Designing a minibinder for cellular retinoic acid-binding protein 1-like

The binder covers a patch of the target made of a short helical stretch, neighboring loops and one strand residue, where hydrophobic side chains lie among polar and positively charged ones. The target is cellular retinoic acid-binding protein 1-like from lampreys (Petromyzontidae), and the binder has 90 residues. All structures and binding changes here are computed, and none is measured.

Target sequence: MTNFTGTWKLKTSENFEEYLHTLGVSHVTKKISTCSRPTVHISQDGDNFHIRVSSFRTAESNFTVGQEFEEDGPWQGLRLRSLVKWAGPGKLSCIQRPVSGEGQPIFWTREIVNGDLVLNLTFKNVSCSRVFAKTQETTL

Starting design: QKRREISKEEFKEFLKKIERYADAAKENGDEKLYKLFKEYYEFIMEYFKRYFEEGGGMDPDQVEEAANFLDNSKGYLEKLYNELLKRIKQ

Folding the sequences together gives this model.
Amino acid sequence: MTNFTGTWKLKTSENFEEYLHTLGVSHVTKKISTCSRPTVHISQDGDNFHIRVSSFRTAESNFTVGQEFEEDGPWQGLRLRSLVKWAGPGKLSCIQRPVSGEGQPIFWTREIVNGDLVLNLTFKNVSCSRVFAKTQETTL
Amino acid sequence: QKRREISKEEFKEFLKKIERYADAAKENGDEKLYKLFKEYYEFIMEYFKRYFEEGGGMDPDQVEEAANFLDNSKGYLEKLYNELLKRIKQ
Repeated sequence: MTNFTGTWKLKTSENFEEYLHTLGVSHVTKKISTCSRPTVHISQDGDNFHIRVSSFRTAESNFTVGQEFEEDGPWQGLRLRSLVKWAGPGKLSCIQRPVSGEGQPIFWTREIVNGDLVLNLTFKNVSCSRVFAKTQETTL
Repeated sequence: QKRREISKEEFKEFLKKIERYADAAKENGDEKLYKLFKEYYEFIMEYFKRYFEEGGGMDPDQVEEAANFLDNSKGYLEKLYNELLKRIKQ
């Protein structure tokens, strides 16, 4: 059974700027995002996940696989209703829909591939790939 | 390893500079450039509030990323402003 628990640091990123452009985020948001190397903290207990993404802003989500939940979207004011499912023993898939009912869905997958965490994001047929390497956890 | 810190004075001076750039663009009818300068102003103002007014709600990596963004933005915005000034003189 694959466990996603760990601290993960961005290693490579492909097509992220085009993905953000398609999402409609501001010019400034695109610029800061291309300068960022986020750290992702994942805690998993069975089907229960806590994911914290730390970069110029911090985003958190708590979910149970198979149960819908609400979370903040990629820009201020967007709320998403998300559903995560297992797409294989080491792969999660997610569909996110605007709570307002207006707009296209956002898709992501997270998969452990050769010890790396691979994130794929898709919106309106534009996809990007971001690969994270596992790091040692930092203690205070 | 030394991490770059951002002083309150540095944020304030940069915000004032962006404001002058935006005013110049507006006064000269460059609406696209005006909107760009205003967007940077609003984003930098948000960092200022988070960093100094909301109890330092940024961790060290976020501070470093903000500093790098500031440094990159200063050069870029100054270049755009100087290009505007050259167009005005013609």

The binder meets the target with helices 2 and 3. Residues belong to the binder unless marked as the target's. Each mutant is made from, and compared with, the working design, meaning the best so far, which at first is the starting design.

1. In helix 2, Y40 rests against target H27 and V28, and F43 against target V28, I32 and F56. R50 hydrogen-bonds to the backbone of target F56 and lies against the like-charged target R57, while N72 in helix 3 has no steady contact. Is predicted binding worse or better with Y40L/F43Q/R50V/N72L? Prediction: Worse. The mutant cannot be placed confidently on the target. Losing two aromatic rings may weaken the hydrophobic packing, but the four effects cannot be separated.

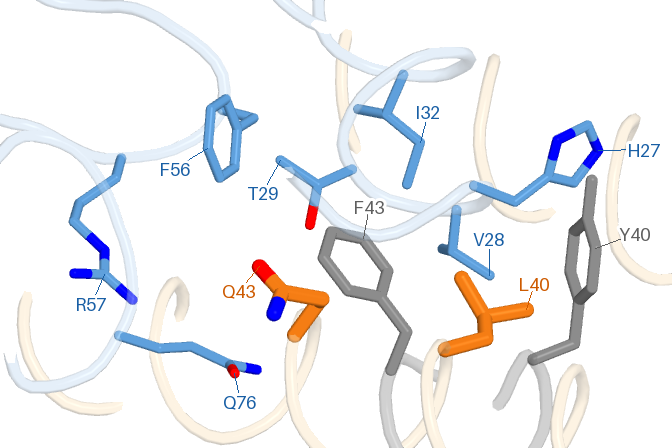
F43Q and Y40L near target H27, V28, I32 and F56, with old side chains in gray, new ones in orange and target residues in blue. Throughout, dashed lines are the polar contacts of just the one model drawn; the text counts only contacts that most of the models share.

2. In helix 3, Q62 touches target S55 and F56 and hydrogen-bonds to target T58 and the backbone of target S55. A66 has no regular partner. Would Q62I/A66F be expected to bind more weakly than the working design, or more strongly? Prediction: More strongly, most likely, and it becomes the working design. I62 keeps the packing without the hydrogen bonds, F66 reaches target F56, and R50 stops leaning on target R57. Surrounding the target's ring with nonpolar side chains plausibly accounts for the gain.

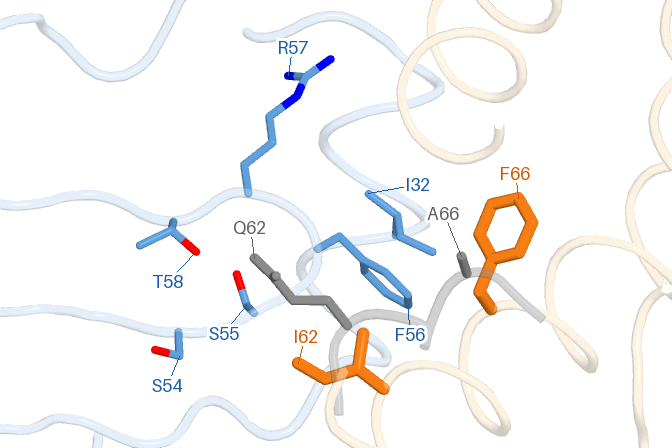
Q62I and A66F with target I32, S55, F56 and T58.

3. F66 now sits against target F56. Does the reversion F66A bring about stronger modelled binding? Prediction: No, binding weakens, so F66 stays. No reliable pose emerges with alanine. This isolates position 66 and suggests that the large ring contributes at this stage, though it leaves the value of I62 open.

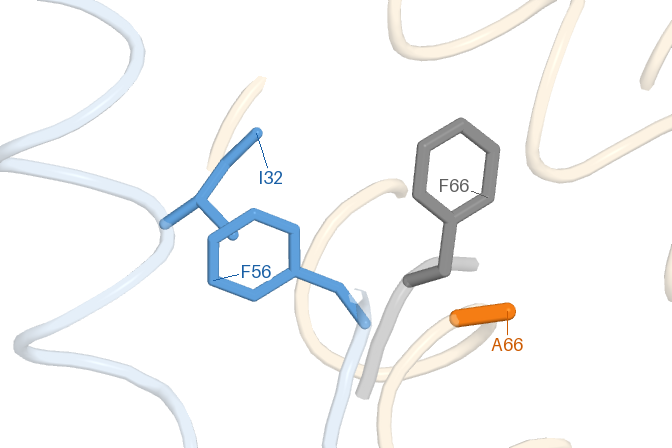
F66A with target I32 and F56.

4. Along helix 3, E65 touches target S36 and hydrogen-bonds to the backbone of target R37, Y76 grazes target H27, and N68 and K89 make no lasting contact. Is computed binding worse or better with E65M/N68K/Y76E/K89G? Prediction: Better, and all four are carried forward. M65 nestles among target I32, C35, S36 and F56, and K68 meets target C35. E76 touches and hydrogen-bonds to target H27 and forms a salt bridge with target K31, while G89 stays out of contact. F69 gains packing against target V28, and F66 loses its contact with target F56. Flexible, nonpolar methionine and a complementary charge are both plausible contributors, but neither is tested alone.

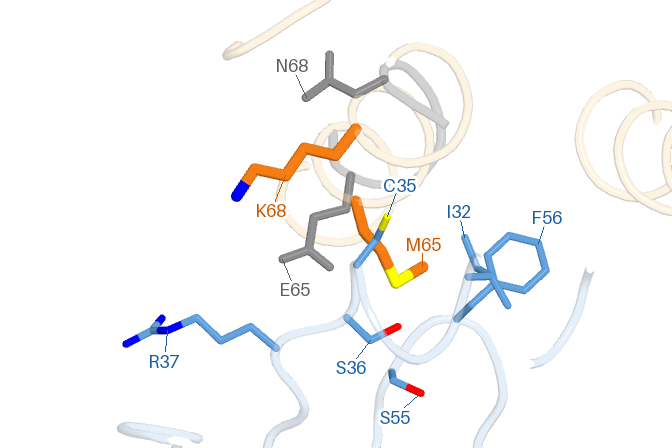
E65M and N68K with target I32, C35, S36, R37 and F56.

5. F43 in helix 2 covers target V28, I32 and F56, and F69 in helix 3 covers target V28, K31 and I32. Would F43H/F69A be predicted to bind more weakly or more strongly? Prediction: Far more weakly, most likely. Its position on the target is uncertain. Histidine is more polar than phenylalanine and alanine much smaller, so together they probably strip away much of the interface's hydrophobic center.

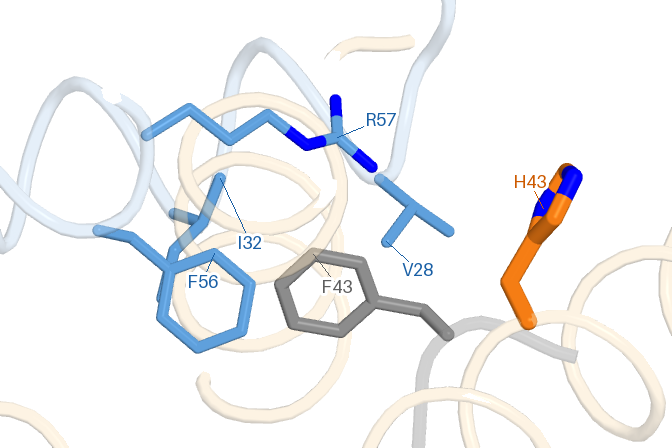
F43H, with the mutant laid onto the earlier design's pose, beside target V28, I32, F56 and R57.

6. In helix 2, E39 hydrogen-bonds to target S26, Y40 touches and hydrogen-bonds to target H27, and both lie against target V28. Does E39Q/Y40L strengthen predicted binding? Prediction: No, binding weakens greatly. There is no dependable pose from which to read contacts. Leucine lacks tyrosine's ring and hydroxyl, and glutamine lacks glutamate's charge, so either mutation or both could be responsible.

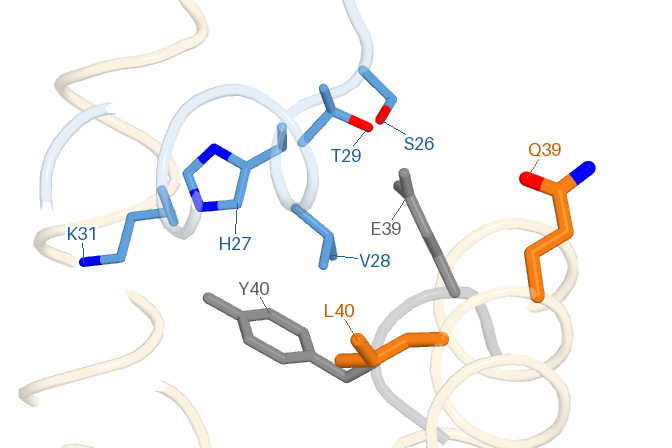
E39Q and Y40L, laid onto the earlier design's pose, with target S26, H27, V28 and K31.

7. P60, early in helix 3, has no steady contact with the target. Is modelled binding worse or better with P60E? Prediction: Far better, and this mutant becomes the working design. E60 has no steady contact either. Elsewhere, Y40 and S73 gain hydrogen bonds to target K31, R50 settles against target F56, and F43 leaves target V28. No direct contact explains the gain. Replacing conformationally restricted proline may let the helix seat differently, or the added negative charge may suit this basic surface.

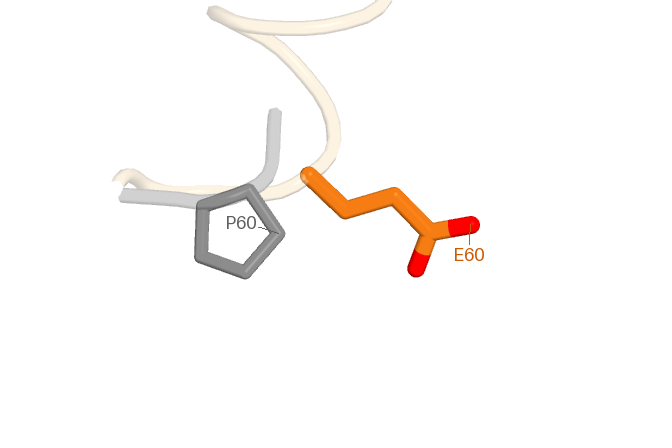
P60E, with no target residue close enough to be drawn.

8. Y47 in helix 2 presses against target F56. Would Y47H be expected to bind more weakly than the working design, or more strongly? Prediction: Much more weakly, most likely. H47 only brushes target F56, E46 loses its contacts with target F56 and R57, and Y40 loses its hydrogen bond to target K31. The larger tyrosine ring appears to cover target F56 better and may steady the surrounding contacts.

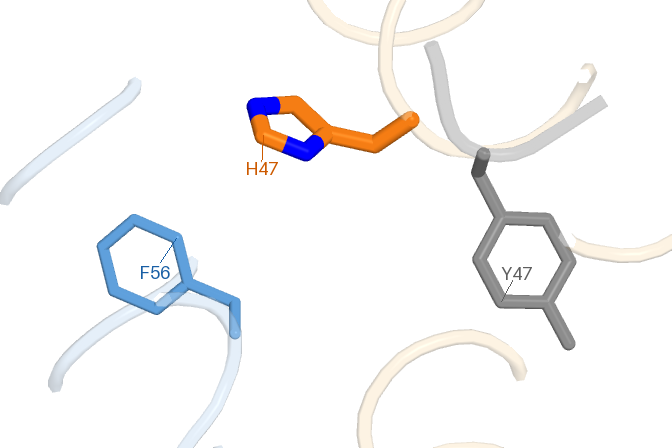
Y47H beside target F56.

9. R50 in helix 2 lies against target F56 and hydrogen-bonds to its backbone, while G75 in helix 3 has no regular partner. Does R50K/G75E bring about stronger computed binding? Prediction: No, binding weakens sharply. K50 scarcely reaches target F56, E75 finds no partner, and Y40, N72 and S73 lose their hydrogen bonds to target K31. Lysine keeps the charge but may lack the reach and bonding geometry of arginine, although G75E could share the blame.

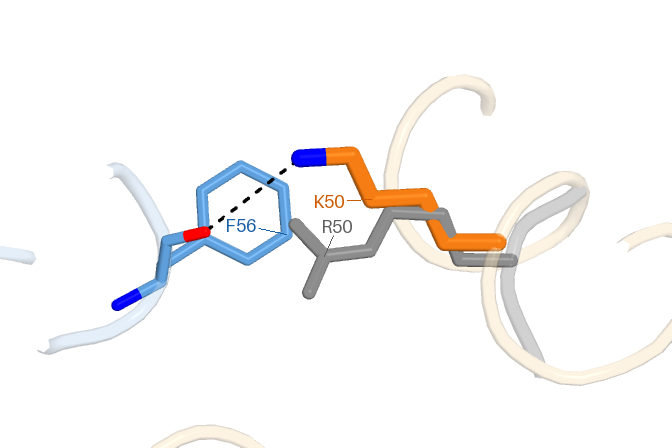
R50K beside target F56.

10. Y40 touches target H27 and V28 and hydrogen-bonds to target K31, and E46 in helix 2 forms a salt bridge with target R57. E46, R50 and I62 all flank target F56, with I62 also meeting target S55. Is predicted binding worse or better with Y40F/E46F/R50K/I62T? Prediction: Far worse. F40 rests against target H27, V28 and K31 but has no hydroxyl for the hydrogen bond. F46 and K50 make no lasting contact, and T62 just skims target S55. The cost probably combines lost polar bonds with thinner packing around target F56.

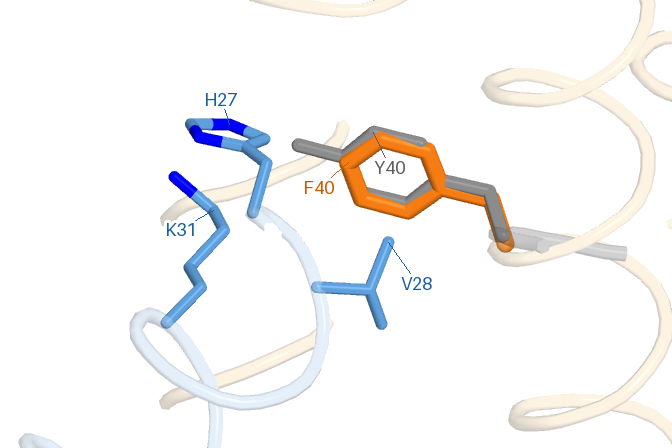
Y40F with target H27, V28 and K31.

11. E46 pairs with target R57 and, like R50, touches target F56. N72 makes a backbone hydrogen bond to target K31, and the loop residue R4 has no steady contact. Would R4A/E46Y/R50K/N72L be modelled as a weaker binder or a stronger one? Prediction: Far weaker, most likely. The binder shifts on the target, none of the new residues holds a contact, and F43 parts from target F56. As with phenylalanine, a ring at position 46 seems a poor substitute for the salt bridge, but both cases include other mutations.

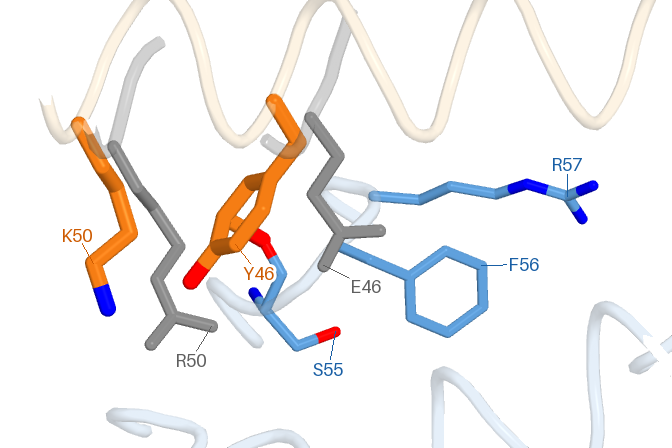
E46Y and R50K, with the old binder laid onto the new pose, near target S55, F56 and R57.

12. Neither N28 in helix 1 nor M45 in helix 2 consistently touches the target. Does N28L/M45A bring about stronger predicted binding? Prediction: No, binding weakens. Both positions remain out of contact. E39 and F43 pick up target T29, and F43 regains target V28, but Y40 slips off target H27 and I62 off target F56. The effect seems indirect, perhaps through the packing of the binder's own helices.

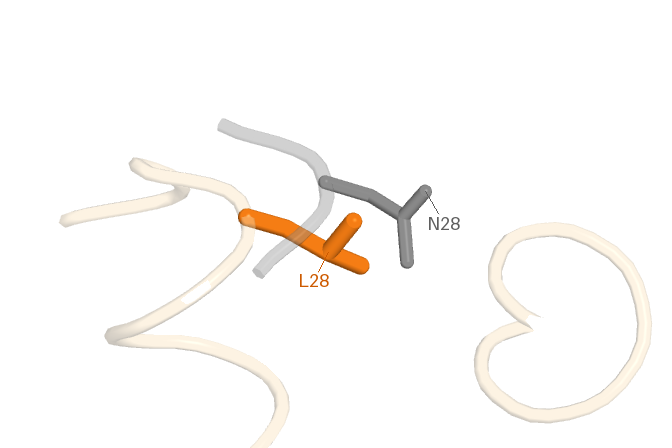
N28L, with no target residue near enough to show.

13. Y40 engages target H27, V28 and K31, Y47 meets target F56, and F69 covers target V28, K31 and I32. E76 bonds to target H27 and K31. Is computed binding worse or better with Y40N/Y47F/F69L/E76R? Prediction: Far worse. No convincing bound arrangement is found. Two rings are removed from beside the target's helix, and arginine would put a positive charge near target K31. Any of these changes, or the lost hydroxyl at position 47, could contribute.

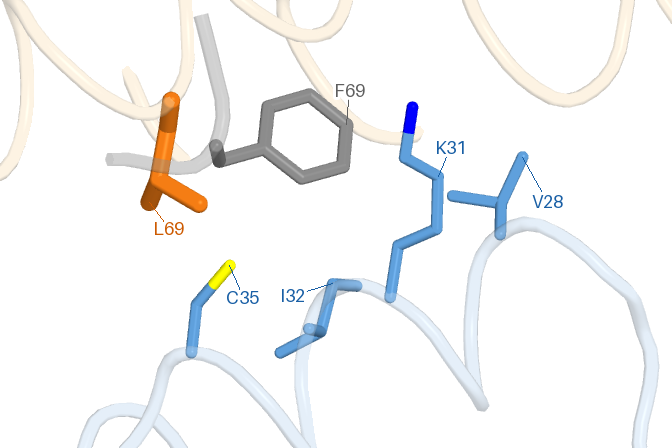
F69L, laid onto the earlier design's pose, with target V28, K31, I32 and C35.

14. N72 in helix 3 meets target K31 through a backbone hydrogen bond. Would N72L alone be expected to bind more weakly or more strongly? Prediction: Far more weakly, most likely. The mutant has no well-defined pose. Leucine has the same backbone atoms, so that bond does not fully explain the result. A bulkier nonpolar side chain may fit poorly beside the polar groups gathered around target K31.

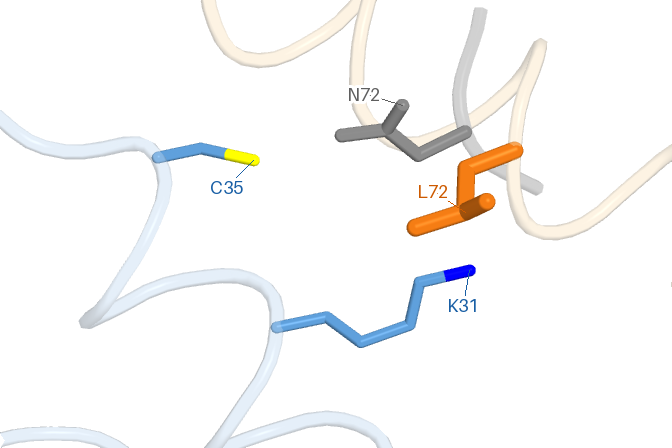
N72L, laid onto the earlier design's pose, with target K31 and C35.

15. S7 lies in a loop near the binder's N terminus and has no regular partner on the target. Does S7I strengthen modelled binding? Prediction: No, binding weakens greatly. I7 also stays out of contact. Y40 switches its hydrogen bond from target K31 to target H27, and E46 lets go of target F56 and R57. The contacts do not reveal why. Serine often caps the start of a helix, and losing such a cap could disturb the fold.

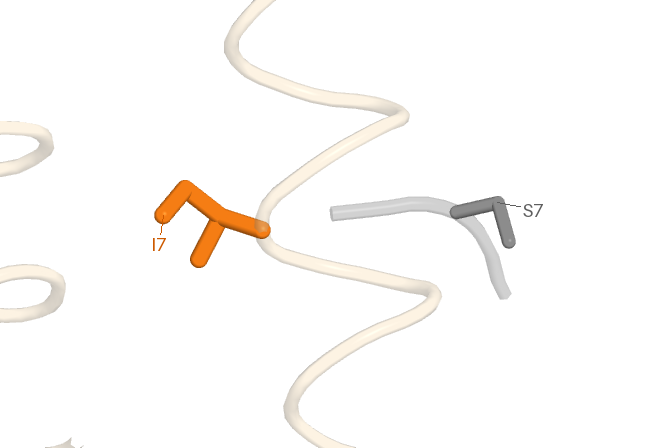
S7I, with the old binder laid onto the new pose and no target residue close enough to be drawn.

16. E46, Y47 and R50 line up against target F56, with E46 also bridging to target R57. L85 in helix 3 has no steady contact. Is predicted binding worse or better with E46F/Y47F/R50K/L85V? Prediction: Far worse. F46 only grazes target F56 and R57, K50 hardly reaches target F56, and F47 and V85 hold no contact. Y40, N72 and S73 lose their hydrogen bonds to target K31. The polar ends of the original helix 2 residues may help position them, though no single mutation is isolated.

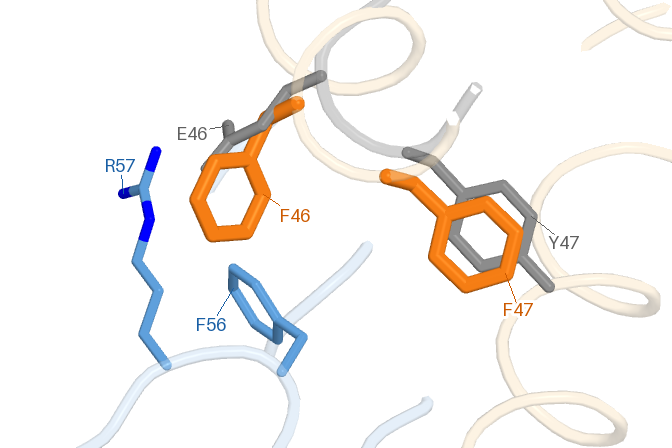
E46F and Y47F with target F56 and R57.

The best design overall is mutant 7, which carries P60E/Q62I/E65M/A66F/N68K/Y76E/K89G relative to the start. It is predicted to bind far better than the starting design, and its interface is modelled with confidence.

Final design: QKRREISKEEFKEFLKKIERYADAAKENGDEKLYKLFKEYYEFIMEYFKRYFEEGGGMDEDIVEMFAKFLDNSKGELEKLYNELLKRIGQ

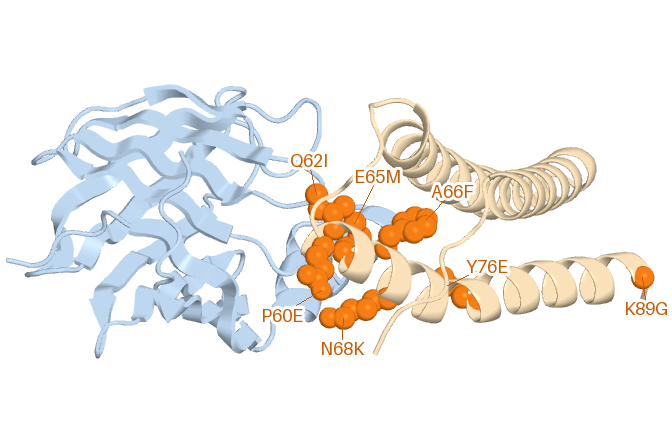
The whole final complex, with the target in pale blue, the binder in pale orange and side chains that differ from the start as orange spheres.

Against this target, the predictions favor large aromatic and nonpolar side chains over two neighboring areas. Y40, F43 and F69 cover the target's helix around its V28 and I32, while F43, Y47, I62 and M65 surround target F56. F66 outperforms alanine where tested, although it has no steady contact in the final complex.

They also favor matched polar groups around that center. The acidic E46, D61 and E76 pair with target R57, K9 and K31, respectively. Hydrogen bonds link E39 to target S26, R50 to the backbone of target F56, and Y40, N72 and S73 to target K31. Most of these roles are inferred from contacts or combined mutations. Single mutations directly support tyrosine over histidine at binder position 47, asparagine over leucine at 72, glutamate over proline at 60 and serine over isoleucine at 7.

The predictions argue against shrinking the central rings or exchanging the polar rim for hydrophobic residues. Every mutant containing R50K also fares poorly, though that mutation is never tested alone. Positions outside the interface deserve the same care, since binder residues 7 and 60 strongly affect predicted binding without steadily touching the target.